Designing a nanobody against a Clostridium ImmA/IrrE family metallo-endopeptidase

An aspartate on a surface loop of this Clostridium ImmA/IrrE family metallo-endopeptidase faces two arginines of the starting nanobody. Beside the loop lie a lysine-rich helix and a hydrophobic patch. All structures and outcomes here are computed predictions, not measurements.

Target sequence: MYIENYVKKSINKLIKKYDTDDMIDIVYNNKNLCIYFCKLTKNLNGYYKYLSPKQQLLVVNENLSKQGKQCALFHEYGHCLLKHKGKTFSNSISGAYTKEEYEADMVSAYMFIVHNSIDNERINEIVLPPRVMYLVCKFLK

Starting nanobody: DVQLQASGGGSVQAGGSLRLSCVASQNLSENSLMGWYRQVPGSQRERVALIGSRRIRYAGSVEGRFTISRDNAKNSIYLQMNNLKPEDSAVYYCRALDGDFYWGQGTQVTVSS

Backbone model:
């Protein structure tokens, strides 16, 4: 099974569970997450930190655009959804484009499409990081 | 592949009514999330009404005036639009989320003052 299909299935299960296509609402319904918008360095859009099953941190750079904040929020939520192992804050800052980072970008792209009702005719209305834009286009094909 | 066919748009005077229909070409799960969205040129597409297995939700601007309903036997949803206002003028689209997402073609609603 391709990771792309696993991401779709995982998110569609949440849509069914909560009876909504509001992806922000779904993220905030997870009671194990503490979500913060903070000033971060210019090269860091956010990070995810797993402390325990009931104490997980999502931090998003408050200086991002509205679409950028959504993209970053969904990316960090992707680490939670896909159970990416508890990396420390320093591991999240490494900057390496890992398999886990790619998978989190896939979650971000799919959640963004669903949340913002994106289709092929509206792609020019969004400005997202190139890696995420590529995946948005891939999901819409 | 599922295709959605939206219909029922048209021109009406303010205060009038229209009923939109959206029919899926194949059976969708009765647990699918379906909805109506609308778009005015140059604006983002906005949610108007959602119907899931347990909940119905409306945009605040249409609550009390619009009613979404679902007939799973006909693979259809409907949008009854009452007391229409000029600001309701838009292209209306239906969408189904059922393992994947599917869009209908738009149907134009024009409300004149």

Numbering is sequential along each chain, without an antibody scheme. That aspartate is target D21, and its partners are binder R47 and R95. Each step mutates the template, meaning the best design so far, and mutated positions always belong to the binder.

1. The mutations are S to A at position 53 (CDR2) and G to R at 99 (CDR3). The old residues hydrogen-bond through their backbones to target D19 and N12, respectively. The variant is predicted to bind better and becomes the template. A53 keeps its bond, while R99 only grazes N12. Binder L97 and D98 gain contacts with target N12 and K16, so CDR3 may sit better, though neither mutation can be credited alone.

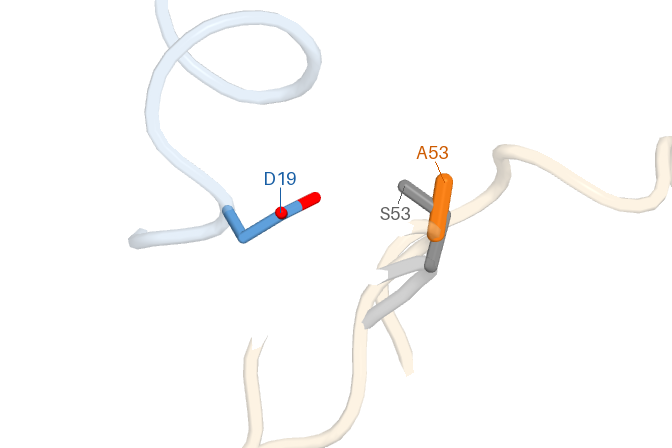
S to A at position 53 beside target D19, with the old side chain gray, the new one orange and target residues blue. Dashes in these pictures mark polar contacts in a single prediction; the text follows the consensus of the predictions, so the two can differ.

2. This step changes S to G at position 29 (CDR1) and, in CDR2, A to S at 53, R to K at 54 and R to I at 57. S29 has no steady partner, A53 bonds to target D19, and R54 to target K16, K17 and D19. R57 touches target Y18, D19 and T20 and forms a salt bridge with D25. With these in place, predicted binding is weaker, and the template stays. S53 and K54 keep their bonds, but I57 merely brushes D19 and T20. Losing the polar contacts of R57 is the likeliest cost.

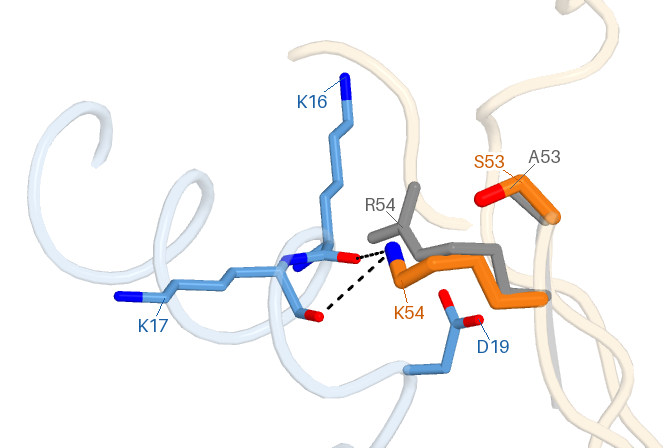
R to K at position 54 and A to S at 53, with target K16, K17 and D19.

3. The mutation is F to L at position 101 (CDR3), where the ring rests on target V114. The predicted effect is stronger binding, and L101 is carried forward. Leucine still meets V114, while contacts elsewhere shift: binder N31 gains target K16, for example, and binder L97 leaves target N12. A smaller aliphatic side chain may fit this hydrophobic patch more easily.

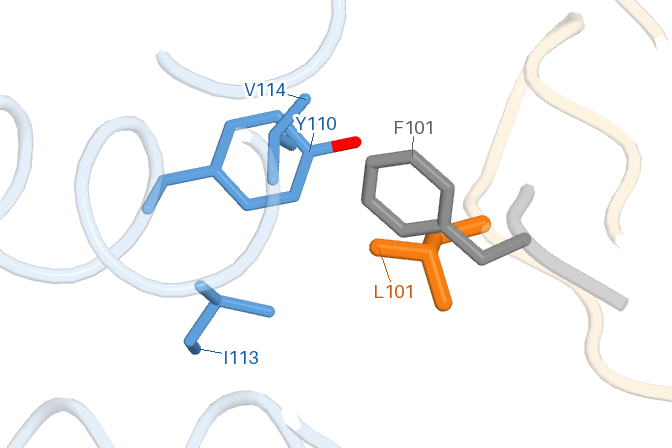
F to L at position 101, with target Y110, I113 and V114.

4. In CDR1, N goes to G at position 31 and S to R at 32. N31 lies against target K16, which S32 just reaches. The predicted binding outlook is negative, so the template is unchanged. G31 makes only glancing contact, R32 finds no steady partner, and binder D98 loses its salt bridge to K16. Added positive charge may be unwelcome beside this lysine, although the mutations are not separated.

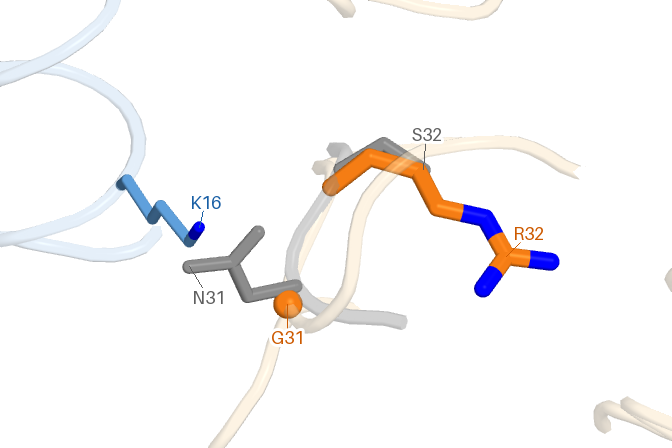
N to G at position 31 and S to R at 32, with target K16.

5. Next come G to Q at position 52 (CDR2) and D to S at 98 (CDR3). G52 grazes target D19, while D98 pairs with target K16 and bonds through its backbone to target N12. The variant is predicted to bind far worse and is dropped. The model cannot place it reliably, so there are no new contacts to read. Serine cannot form the salt bridge, and glutamine may crowd the target loop.

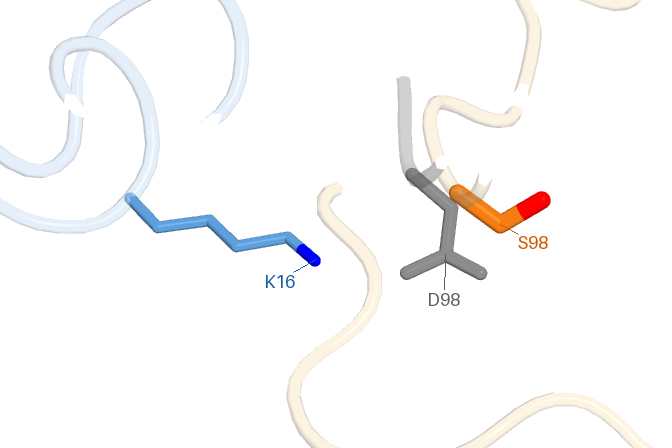
D to S at position 98, with target K16.

6. The mutation is L to I at position 33 (CDR1), which nestles against target I15, D19, T20 and D21. With isoleucine in place, predicted binding is far weaker, and L33 stays. I33 no longer reaches D21, and binder N31, D98 and D100 lose contacts along the lysine-rich helix. The two side chains are isomers, so shape probably matters: branching nearer the backbone may shift how the nanobody sits.

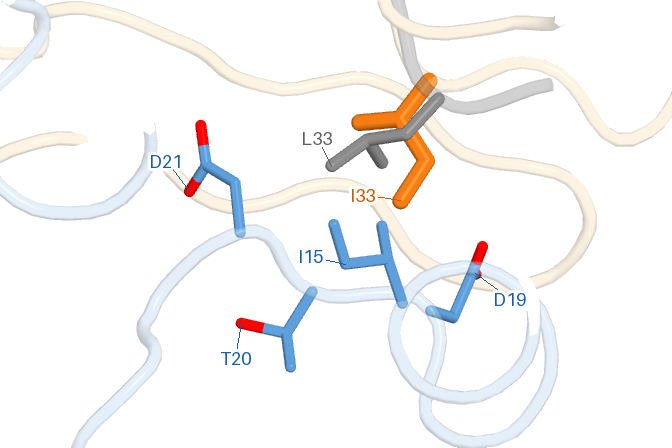
L to I at position 33, with target I15, D19, T20 and D21.

7. This step changes R to K at position 54 and D to N at 98. R54 bonds to the backbone of target K16 and K17 and forms a salt bridge with target D19, while D98 pairs with K16. The modelled effect is much weaker binding, and neither mutation is kept. K54 retains only a backbone bond to D19, and N98 just skims target N12. Losing both salt bridges plausibly explains the drop, but lysine kept more bonds in step 2, so its own share is unclear.

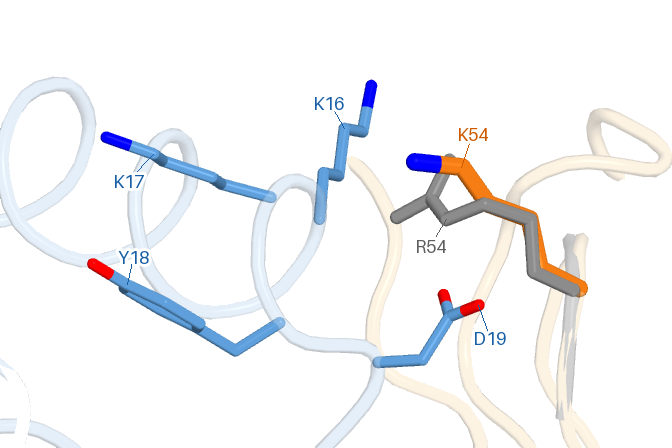
R to K at position 54, with target K16, K17, Y18 and D19.

8. The mutations are N to D at position 31, S to A at 32, R to G at 54 and D to N at 98. N31, S32 and D98 all meet target K16, and R54 spans target K16, K17 and D19. The predicted outlook is strongly negative, and the template stands. D31 forms a new salt bridge with K16, but A32 loses touch, G54 keeps only its backbone bond and N98 makes faint contact. The new charge pair apparently cannot make up for those lost.

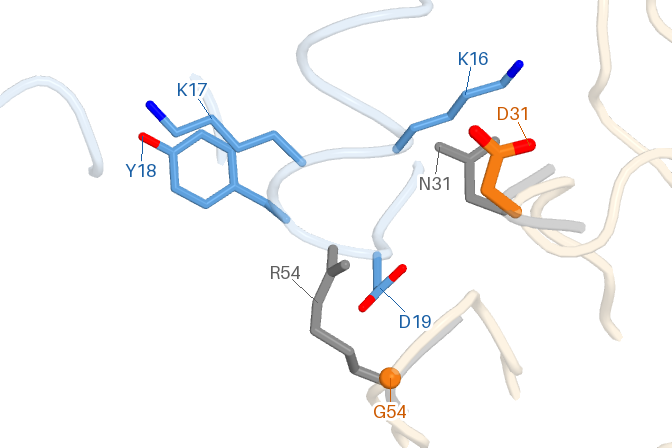
R to G at position 54 and N to D at 31, with target K16, K17, Y18 and D19.

9. Here A goes to N at position 53 and D to N at 100 (CDR3). A53 bonds through its backbone to target D19, and D100 forms a salt bridge with target K8. The variant is expected to bind worse and is set aside. N53 keeps the backbone bond, while N100 offers K8 only a neutral hydrogen bond. The missing charge is the more likely cause.

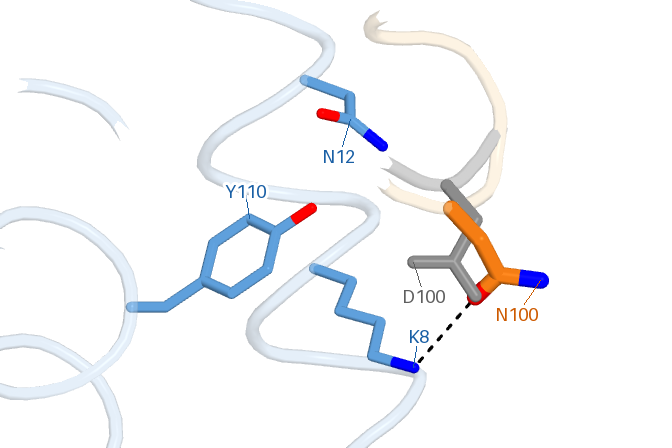
D to N at position 100, with target K8, N12 and Y110.

10. The mutation is G to T at position 52, where glycine lightly touches target D19. With threonine in place, computed binding is far weaker, so the template keeps G52. T52 presses against D19 and hydrogen-bonds to it, but binder L33 and A53 lose their contacts with D19, and binder N31 leaves target K16. In this setting, the new bond seems to come at its neighbors' expense.

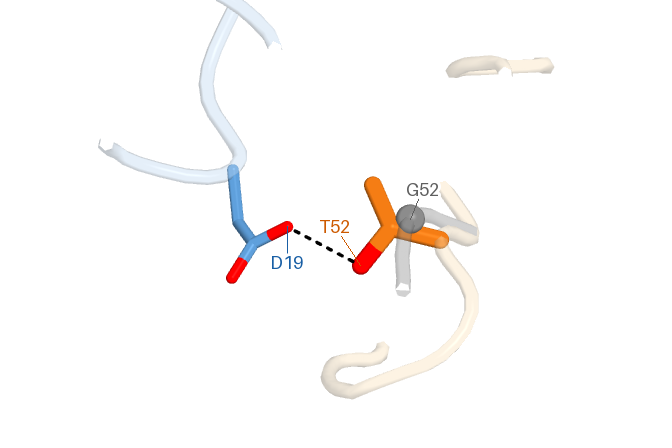
G to T at position 52, with target D19.

11. This step changes A to Y at position 53 and L to E at 101. A53 has its backbone bond to target D19, and L101 rests on target V114. The predicted effect is weaker binding, and both are discarded. Y53 keeps the bond, although binder R54 loses its hold on target K16 and K17. E101 leaves V114 and only skirts target I113, I118 and L140. A carboxylate probably suits this greasy surface poorly, though the bulky tyrosine may contribute.

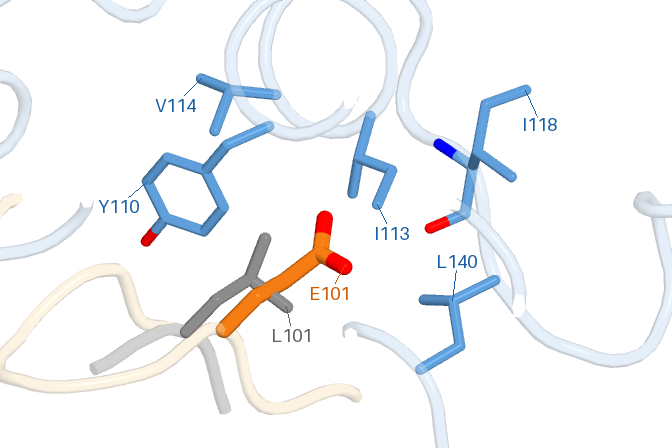
L to E at position 101, with target Y110, I113, V114, I118 and L140.

12. The mutations are S to Q at position 32, L to H at 50 (CDR2), and, in CDR3, R to T at 95 and L to M at 97. S32 grazes target K16, and L50 lies against target D21. R95 pairs with D21 and bonds to the backbone of target V114, while L97 covers target I15 and V114. The predicted outlook is far poorer, leaving the template unchanged. No dependable binding arrangement emerges. Removing a charge partner of D21 is a plausible cause, but any of the mutations could contribute.

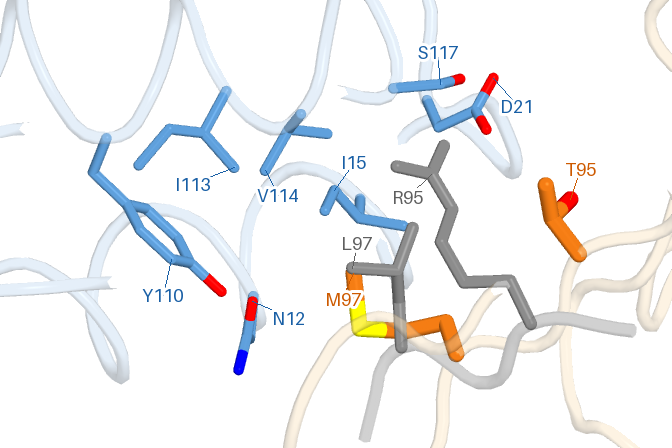
L to M at position 97 and R to T at 95, with target N12, I15, D21, Y110, I113, V114 and S117.

13. This step combines N to G at position 31, G to T at 52, R to D at 99 and L to I at 101. N31 touches target K16, G52 grazes target D19, R99 bonds through its backbone to target N12, and L101 meets target V114. The variant is predicted to bind better and becomes the template. I101 spreads across target Y110, I113 and V114, T52 bonds to D19, D99 keeps the backbone bond, and G31 only brushes K16. Broader hydrophobic contact and more negative charge near the lysine-rich helix may help, though neither is isolated. T52 was costly alone, so its effect may depend on context.

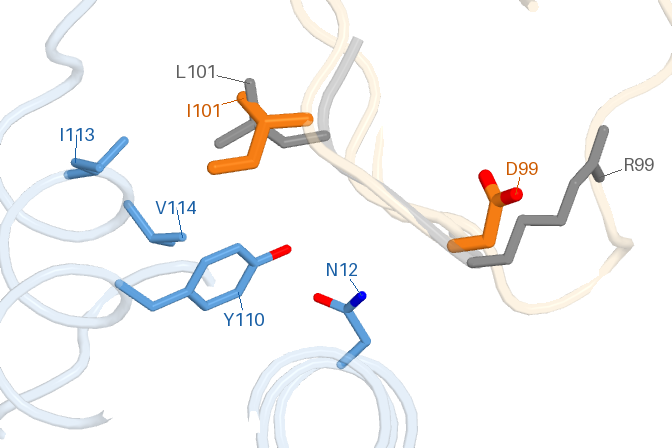
L to I at position 101 and R to D at 99, with target N12, Y110, I113 and V114.

14. The mutations are S to Y at position 29 and L to K at 97. S29 now hydrogen-bonds to target K16, and L97 sits against target I15. With these in place, predicted binding is far weaker, and both are rejected. The model finds no trustworthy placement. Lysine would bring a charge onto a hydrophobic contact, and tyrosine may be too large to preserve the serine's bond.

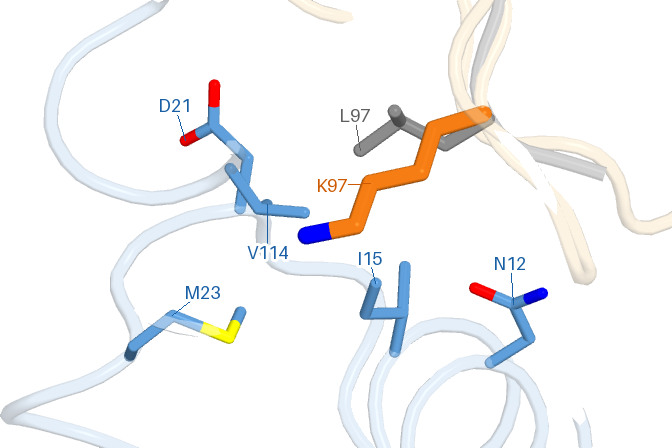
L to K at position 97, laid onto the template's pose, with target N12, I15, D21, M23 and V114.

15. This step changes S to L at position 29, G to Y at 31, R to V at 95 and L to Y at 97. S29 and G31 meet target K16, R95 links target D21 and V114, and L97 touches target I15. The expected effect is much weaker binding, so the template holds. Y31 leans on K16, and Y97 covers I15 and V114 and bonds to D21, but L29 and V95 have no steady partners. The added aromatic contact apparently fails to replace the lost polar links, especially the R95 salt bridge.

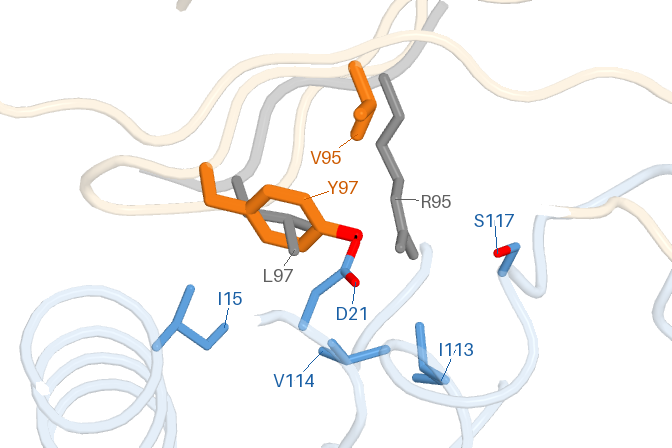
L to Y at position 97 and R to V at 95, with target I15, D21, I113, V114 and S117.

The best design is the one from step 13, with a confidently modelled interface and far better predicted binding than the start. It differs from the starting nanobody by G31, T52, A53, D99 and I101.

Final sequence: DVQLQASGGGSVQAGGSLRLSCVASQNLSEGSLMGWYRQVPGSQRERVALITARRIRYAGSVEGRFTISRDNAKNSIYLQMNNLKPEDSAVYYCRALDDDIYWGQGTQVTVSS

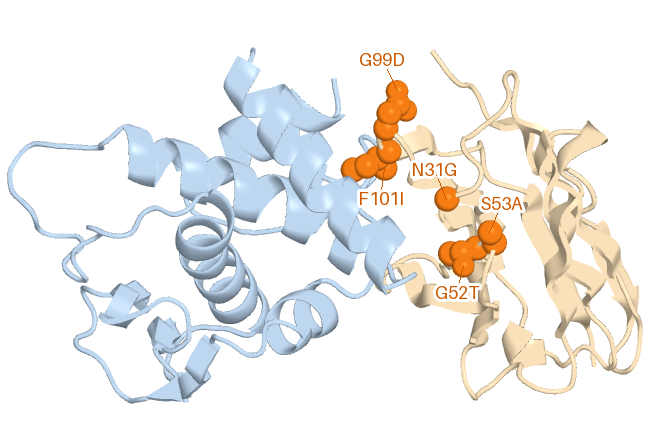
The final complex, with the target pale blue, the binder pale orange and side chains that differ from the start as orange spheres.

The predictions favor a binder that matches this target's charges region by region. The acidic loop takes arginines: binder R47 and R95 at target D21, R54 at D19 and R57 at T20. The lysine-rich helix takes aspartates, with binder D98 at target K16 and D100 at K8. Framework Y37, Q39, R45 and W103 also contact the target around S117 to R122, but go untested.

Between the charged regions, the predictions favor aliphatic side chains: leucine at binder positions 33 and 97 against target I15, and leucine or isoleucine at 101 against V114. Positions 53 and 99 bond mainly through their backbones and accept more than one side chain.

They disfavor isoleucine at 33, threonine at 52 on its own, charges on the hydrophobic contacts, and trading salt bridges for neutral contacts. Only the lessons at 33 and 52 and the preference for leucine over phenylalanine at 101 rest on single mutations; the rest are inferred from combinations.